# Side-chain changes in a nanobody against a SirA family protein

An arginine stands among the methionines of a helix in the target, a SirA family protein from Pasteurellaceae, with a lysine beside it and a glutamate one turn away. This helix and the neighbouring strands and loops form a site that mixes charged and nonpolar surface. The binder is a nanobody (VHH).

Target sequence: MDYQLNLTKYLCPLPIVMTKRAMMELAVGDSLTLDMNHSTSMRDIRQLCEQLNYSLTLLENSDKHFKLRIQK

Starting nanobody: QVQLQESGGGLVQPGGSLRLSCAASGFTFSDHAMNWVRQAPEKGLEWVSAISSKDGNTYYKDSVKGRFTVSRDNAKNTLYLQMNSLKPEDAAQYYCAKFMKSRGGLELYRGQGTQVTVSS

A model of the two together, with the target as the first chain:
């Protein structure tokens, strides 16, 4: 099942922590689509996904925010 | 309907201790990881601690590690935060929180909070 989580209103480091916690609530085969503002480092999200063996796809990168999908 | 009710806040001196409680209802408590978040006046939300549903594993932000202990009692549908060696920077409104799924969306739901004040 695909879920959406809008994190654009939260300040670092809360978006990375919320991403980790949210993924722990999902079943294998679920995905999480995230909206984030640019105060959040893409590198940190990529490292989280690498460490936990999640698949990461960048869906959108605009001046104001970016959107990505994490596959469990 | 999901309800989270925090309690146990108060005024404490630096170095003191408090134990926060969160009474949960309206969902299967034992199936969900739980979080503590906090907010100081005119500041954004800050994540503090989490406890998993299955393994009982606990997680802490670095500045509270070794001082705070999160725990849960699934028979009582209650989440706890034991706060020791409190510092002025720990003063905040504390919320327990969980993720809620709705219509393909995921949101961080929190209660009304309980105030922790640290002053001499």
């Amino acid at each position: 099942m695909d879920y959406q989580l809008n994190l654009t209103k939260y300040l670092c480091p809360l978006p990375i922590v919320m991403t980790k916690r949210a993924m722990m609530e999902l079943a294998v085969g679920d995905s999480l689509t995230l909206d984030m503002n640019h105060s959040t480092s893409m590198r940190d999200i990529r490292q989280l996904c690498e460490q936990l063996n999640y698949s990461l796809t960048l869906l959108e990168n605009s001046d104001k925010h970016f959107k990505l999908r994490i596959q469990k | 309907q999901v309800q989270l009710q925090e309690s146990g806040g108060g005024l404490v001196q630096p170095g003191g201790s408090l134990r926060l409680s969160c009474a949960a209802s309206g969902f299967t408590f034992s199936d969900h990881a739980m979080n503590w978040v906090r907010q100081a006046p005119e500041k954004g939300l800050e994540w503090v601690s989490a406890i998993s549903s299955k393994d009982g594993n606990t997680y802490y932000k670095d500045s509270v590690k070794g001082r705070f202990t999160v725990s849960r009692d699934n028979a009582k549908n209650t989440l706890y935060l034991q706060m020791n060696s409190l510092k002025p920077e720990d003063a905040a409104q504390y919320y327990c929180a969980k993720f809620m799924k709705s219509r393909g969306g995921l949101e961080l739901y929190r209660g009304q909070g309980t105030q922790v004040t640290v002053s001499s």

Residues are numbered sequentially along each chain, without an antibody numbering scheme, which makes the arginine Arg21. All structures and outcomes here are computed: a structure prediction model's assessment of the interface decides each verdict, with no assay behind it. Each mutant is built on, and compared with, the current lead, the best design up to that point. The first lead is the starting nanobody, which the model cannot place on the target with confidence.

## 1. D31E

The change D31E, in CDR1, makes no appreciable difference to the prediction. Glutamate keeps the negative charge of aspartate and extends it by one methylene group. The nanobody's placement is uncertain with either residue, so no contacts can be compared, and the starting design remains the current lead.

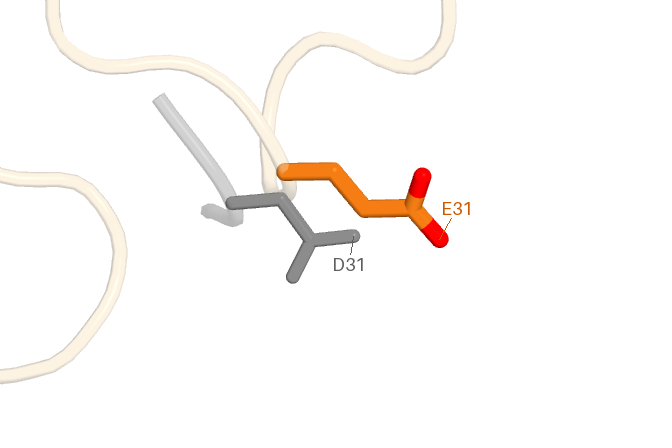
Close-up of D31E, with the old side chain in gray and the new in orange; target residues, blue in these views, are too distant to be drawn here. The close-ups each come from a single predicted structure, whose polar contacts are dashed; the text goes by what most predictions agree on, which may be fewer bonds.

## 2. Y59Q

With Y59Q, in CDR2, the nanobody is about as likely to bind as before, by the model. An aromatic ring gives way to a flexible, neutral amide. Since neither design settles into a reliable orientation, the result says little about what this position prefers, and the change is not kept.

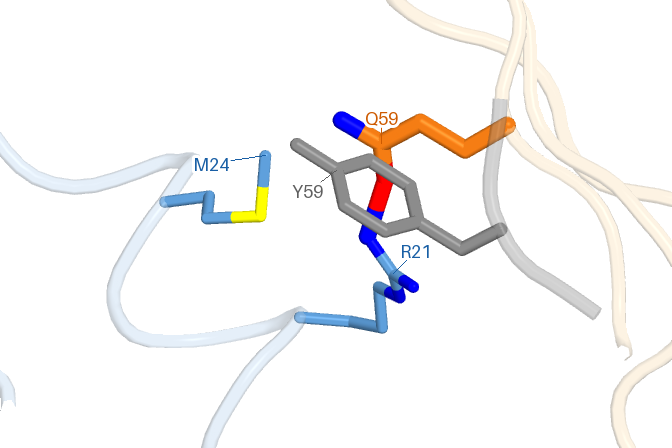
Y59Q, shown with target residues Arg21 and Met24.

## 3. S52Q

S52Q, also in CDR2, brings a predicted gain. The model now positions the nanobody confidently, with its Gln52 resting against target Met24. Glutamine is longer than serine and may reach a surface that the shorter residue cannot, although there is no reliable earlier structure for comparison. This mutant becomes the current lead.

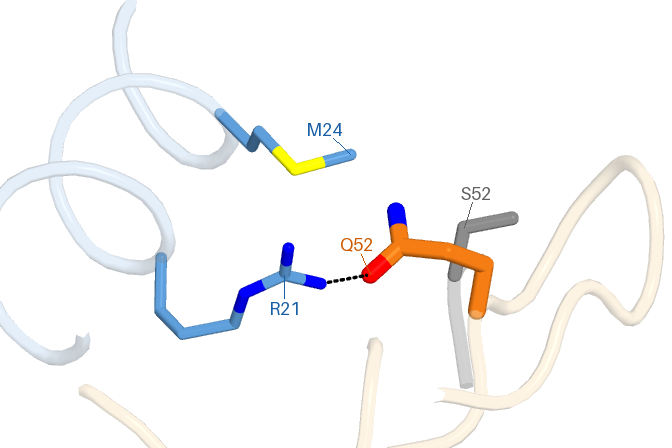
S52Q beside Arg21 and Met24 of the target.

## 4. K101L and L108E

Together, the CDR3 changes K101L and L108E cause a large predicted loss. In the current lead, Lys101 lies against target Tyr3 and hydrogen-bonds to the backbone of target Glu25, while Leu108 contacts target Met18. The mutant has no dependable placement. Leucine cannot supply the lysine's side-chain hydrogen bond, and glutamate brings charge to a nonpolar contact, so either change could be responsible. Neither is kept.

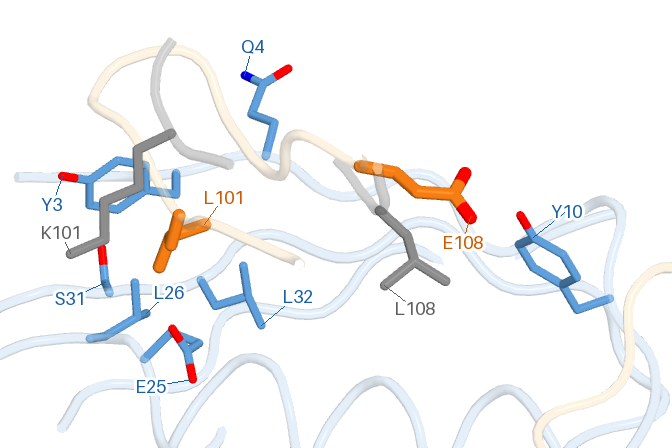
The K101L and L108E mutant laid onto the earlier design's pose, with target residues including Tyr3, Tyr10 and Glu25.

## 5. G104D and L106I

The mutant carrying G104D and L106I, both in CDR3, is far less likely to bind, by the model. The current lead's Gly104 and Leu106 form main-chain hydrogen bonds with the backbone of Gln4, in a target strand, and Leu106 also meets target Ala22. After the changes, the complex is no longer modelled with confidence. Both could disturb the loop shape needed for this pairing, but their effects cannot be separated here.

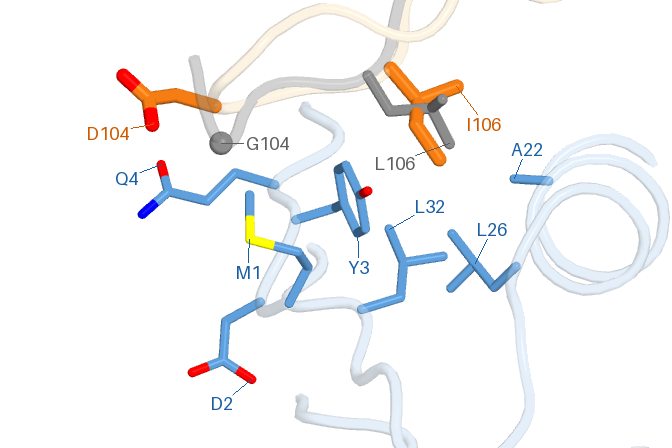
G104D and L106I near target residues including Asp2, Tyr3, Gln4 and Ala22.

## 6. K101N and L106I

A large predicted loss follows when K101N is paired with L106I. The original nanobody residues engage target Tyr3 and Glu25 through Lys101, and target Gln4 and Ala22 through Leu106, whereas the mutant's orientation is unresolved. Asparagine can donate hydrogen bonds but lacks lysine's reach and charge. That is a possible cause, though the isoleucine may share the blame, and the pair is set aside.

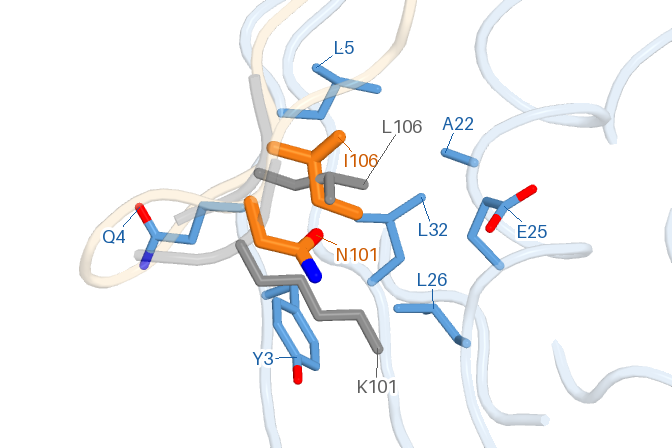
K101N and L106I, with Tyr3, Gln4, Ala22 and Glu25 among the target residues drawn.

## 7. Y59R

Y59R makes the nanobody less likely to bind, by the model. Its Tyr59 lies against target Arg21 in the current lead, and with arginine in that place the docking becomes uncertain. Repulsion between the positive side chains is a plausible explanation, perhaps compounded by removal of the ring. The tyrosine stays.

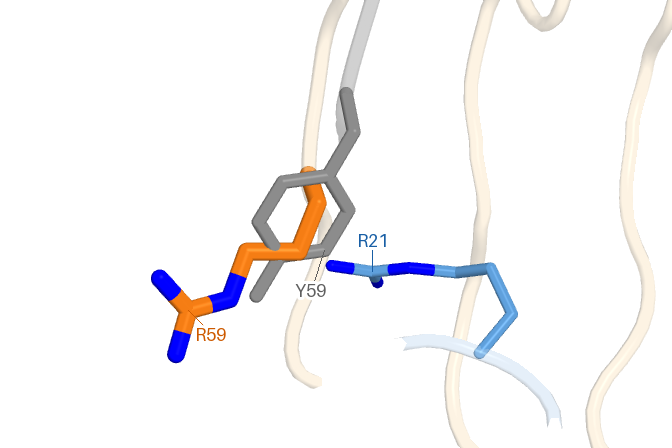
Y59R and target Arg21.

## 8. K101M

The single change K101M produces a large predicted loss. Methionine approximates lysine's length and could in principle still lean on target Tyr3, but it has no ammonium group to offer the backbone of target Glu25. The model finds no convincing arrangement for this mutant. The result suggests that position 101 needs a charged donor on a long side chain, which also fits the double mutants containing leucine or asparagine.

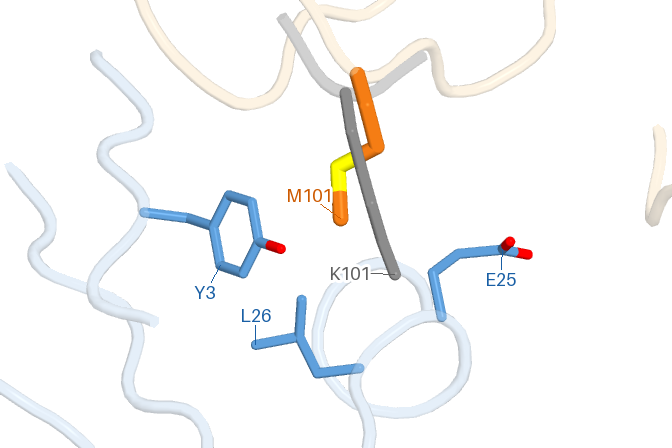
K101M among target residues Tyr3, Glu25 and Leu26.

## 9. L106I

On its own, L106I gives a predicted loss. The nanobody's Leu106 combines backbone pairing to target Gln4 with packing against target Ala22, and its isomer leaves the complex poorly defined. Isoleucine branches closer to the main chain, which may spoil that fit. The loss is smaller than in mutants 5 and 6, implying that G104D and K101N each do further harm alongside it.

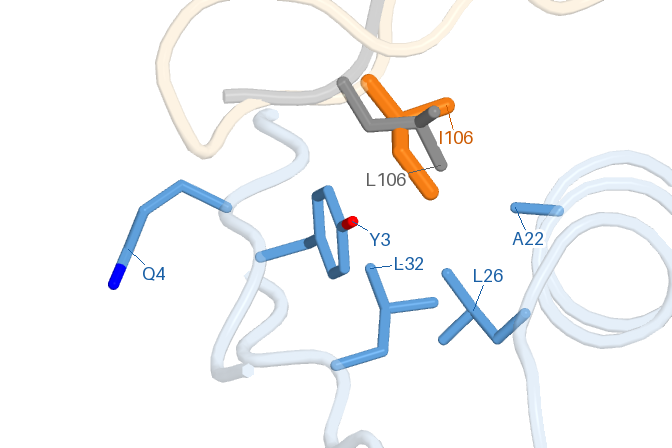
L106I with target Tyr3, Gln4, Ala22, Leu26 and Leu32.

## 10. G104L

By the model, G104L lowers the likelihood of binding. Gly104 of the current lead hydrogen-bonds to the main chain of target Gln4, while the mutant cannot be placed reliably. Glycine fits tight spaces and adopts backbone angles that other residues resist. Either property could matter here, consistent with the added cost of aspartate in mutant 5.

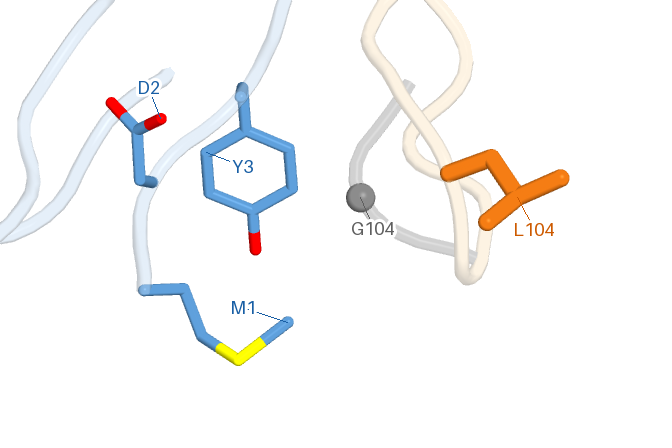
G104L next to Met1, Asp2 and Tyr3 of the target.

## 11. L108F

L108F, in CDR3, yields a predicted gain. Both the old leucine and the new phenylalanine sit against target Met18, so the partner is unchanged. Aromatic rings associate well with methionine's polarizable sulfur, and the broader side chain may cover it more effectively. The mutant, carrying S52Q and L108F, becomes the current lead.

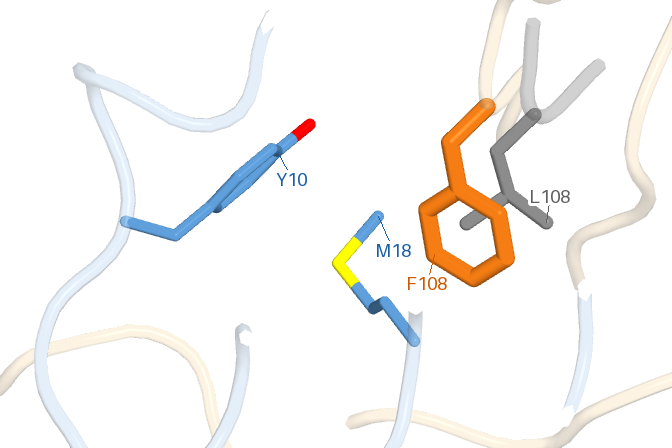
L108F with target residues Tyr10 and Met18.

## 12. A50Q

The CDR2 change A50Q results in a predicted loss. The nanobody's Ala50 only grazes target Arg21, whereas Gln50 presses against it and forms a hydrogen bond. These added contacts do not explain the outcome. Crowding or the cost of burying an amide might outweigh them, and alanine is retained.

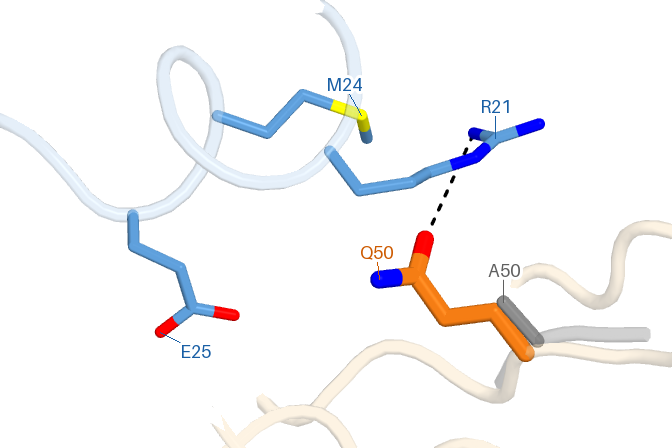
A50Q shown with Arg21, Met24 and Glu25 of the target.

## 13. Y59L

With Y59L, binding becomes less likely, by the model. The current lead's Tyr59 spans target Arg21 and Met24, but leucine keeps only a marginal contact with the arginine. The smaller side chain appears to give up the ring's packing without offering a polar interaction in exchange, and the change is dropped.

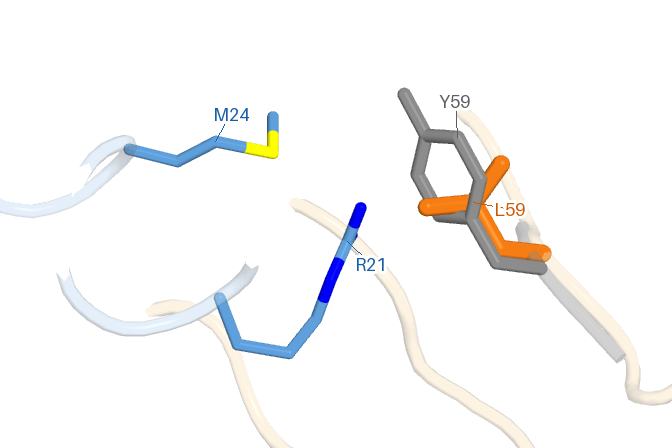
Y59L alongside target Arg21 and Met24.

## 14. Y59D and M100L

Combining Y59D in CDR2 with M100L in CDR3 gives a predicted gain. The nanobody's Asp59 loses the tyrosine's contact with target Met24, but stays against target Arg21 and forms a salt bridge to it. Nanobody Ala50 now also nestles against that arginine. Position 100 has no persistent contact with the target as either methionine or leucine.

Charge complementarity is an attractive explanation and agrees with the loss for Y59R. However, neither change is tested alone, and M100L could act through the shape of the loop. Both pass into the current lead.

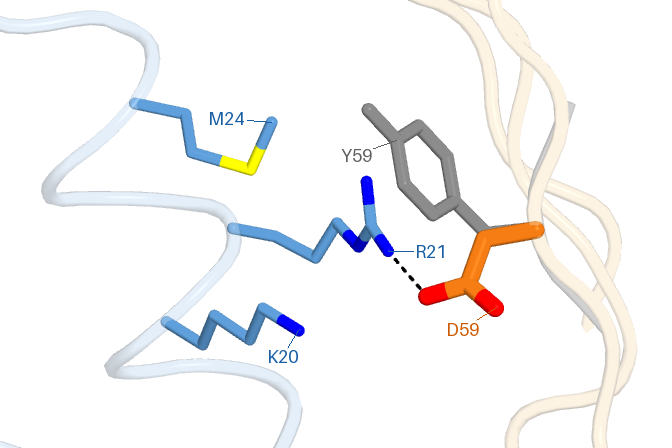
Y59D with target residues Lys20, Arg21 and Met24.

## 15. A33N

A33N, in CDR1, makes the nanobody more likely to bind, by the model. Where alanine scarcely reaches target Glu25, asparagine lies against it and makes a hydrogen bond. The short amide seems well sized to donate to this acidic residue. This mutant takes over as the current lead, and in its structure Asp59 forms salt bridges with both Lys20 and Arg21 of the target.

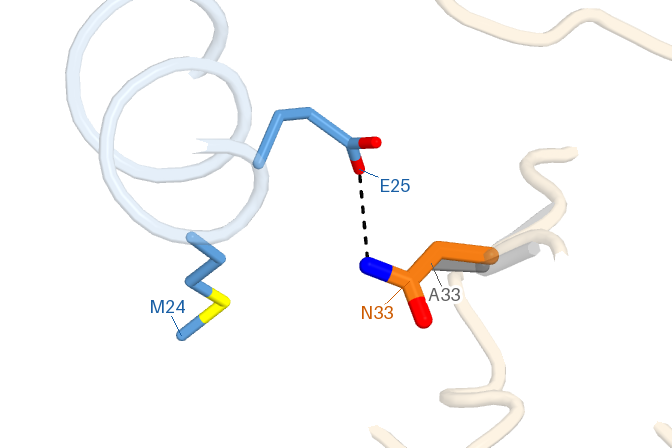
A33N beside target Met24 and Glu25.

## 16. N35Y

A predicted loss accompanies N35Y, also in CDR1. The nanobody's Asn35 merely brushes target Arg21, while Tyr35 packs against it and hydrogen-bonds to target Glu25. Elsewhere, however, the salt bridge from nanobody Asp59 to target Lys20 disappears. The bulky ring may shift the interface enough to cost more than it adds, so asparagine is kept.

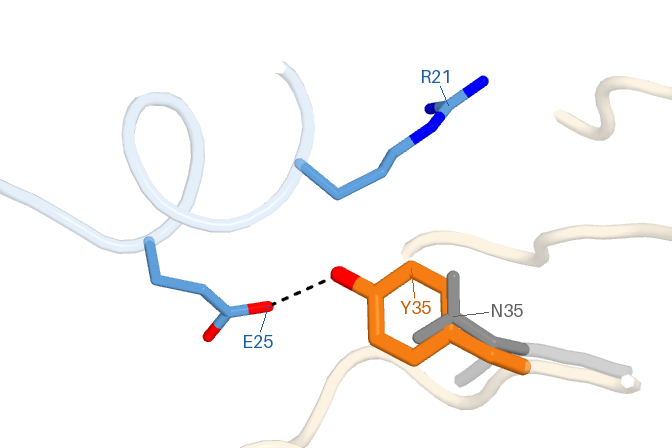
N35Y with Arg21 and Glu25 of the target.

## 17. R103V

R103V, in CDR3, leaves the prediction essentially level. The nanobody's Arg103 rests on target Met1, which valine hardly reaches, and the mutant also loses the packing between its Asn33 and target Glu25. These contacts apparently contribute little, or their loss is offset in some way. The current lead is unchanged.

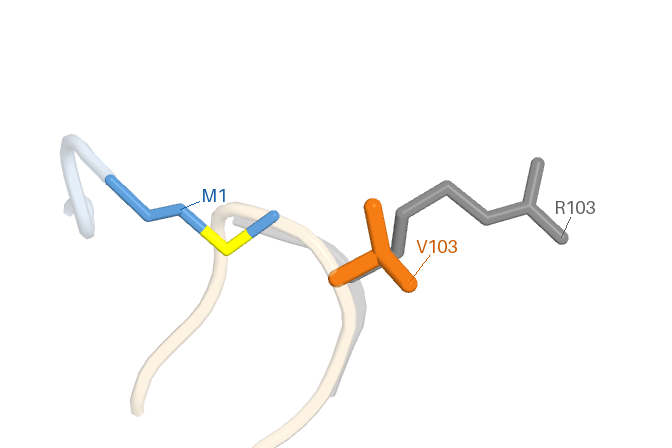
R103V near target Met1.

## 18. F99Y

The CDR3 change F99Y brings neither a predicted gain nor a loss. Both rings contact target Leu5, Arg21, Ala22 and Glu25, and tyrosine adds a hydrogen bond to the backbone of target Met18. That bond may only repay the cost of removing the hydroxyl from water. Phenylalanine remains in the current lead.

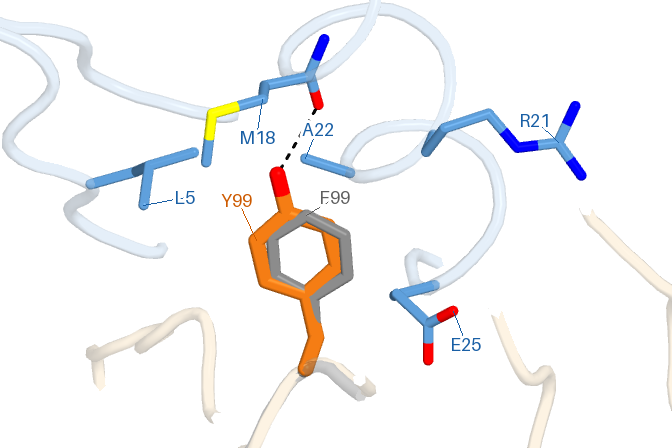
F99Y among target residues Leu5, Met18, Arg21, Ala22 and Glu25.

## 19. N33R

The N33R mutant is less likely to bind, by the model. Arginine replaces the asparagine's hydrogen bond and packing at target Glu25 with a salt bridge, and it also contacts target Met24 and hydrogen-bonds to its backbone. As in mutant 16, though, nanobody Asp59 loses its salt bridge with target Lys20. Accommodating the long side chain may disturb that pairing, and the change is not carried forward.

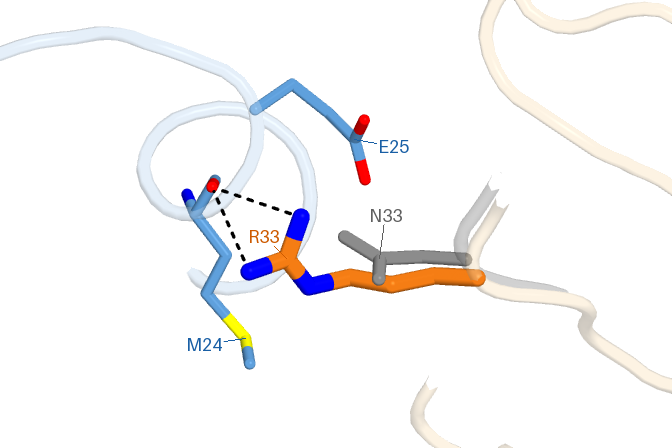
N33R shown with target Met24 and Glu25.

## The final design and what the target favors

The best design of the series is mutant 15, which carries A33N, S52Q, Y59D, M100L and L108F. By the model, it is far more likely to bind than the starting nanobody, and its interface is predicted with confidence.

Final nanobody: QVQLQESGGGLVQPGGSLRLSCAASGFTFSDHNMNWVRQAPEKGLEWVSAIQSKDGNTDYKDSVKGRFTVSRDNAKNTLYLQMNSLKPEDAAQYYCAKFLKSRGGLEFYRGQGTQVTVSS

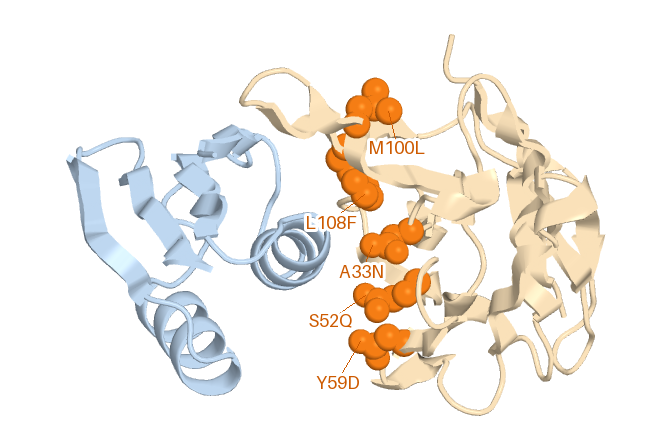
The whole final complex, with the target in pale blue, the nanobody in pale orange and the side chains that differ from the start as orange spheres.

The predictions favor a CDR3 that pairs with the backbone of target Gln4, using glycine at 104 and leucine at 106. They also strongly favor lysine at 101, reaching target Tyr3 and the backbone of Glu25. Aromatic rings suit nanobody position 108, against target Met18, and position 99, where phenylalanine and tyrosine serve about equally between strand and helix. The framework's Leu45 and Trp47 cover target Leu14 and Val17, although neither is varied here.

Along the charged part of the helix, the preference is for compact, complementary side chains. These are asparagine at 33, facing target Glu25, and aspartate at 59, facing target Lys20 and Arg21, the latter assessed only together with M100L. Glutamine at 52 is favored over serine, though its contact with target Met24 is not evident in the final interface.

The predictions argue against stripping the charge from nanobody position 101, adding a side chain at 104, branching near the backbone at 106, or placing arginine or leucine at 59. They also disfavor the larger residues tried at 33, 35 and 50 (arginine, tyrosine and glutamine, respectively), each of which gains local contacts while making the design as a whole less likely to bind, by the model.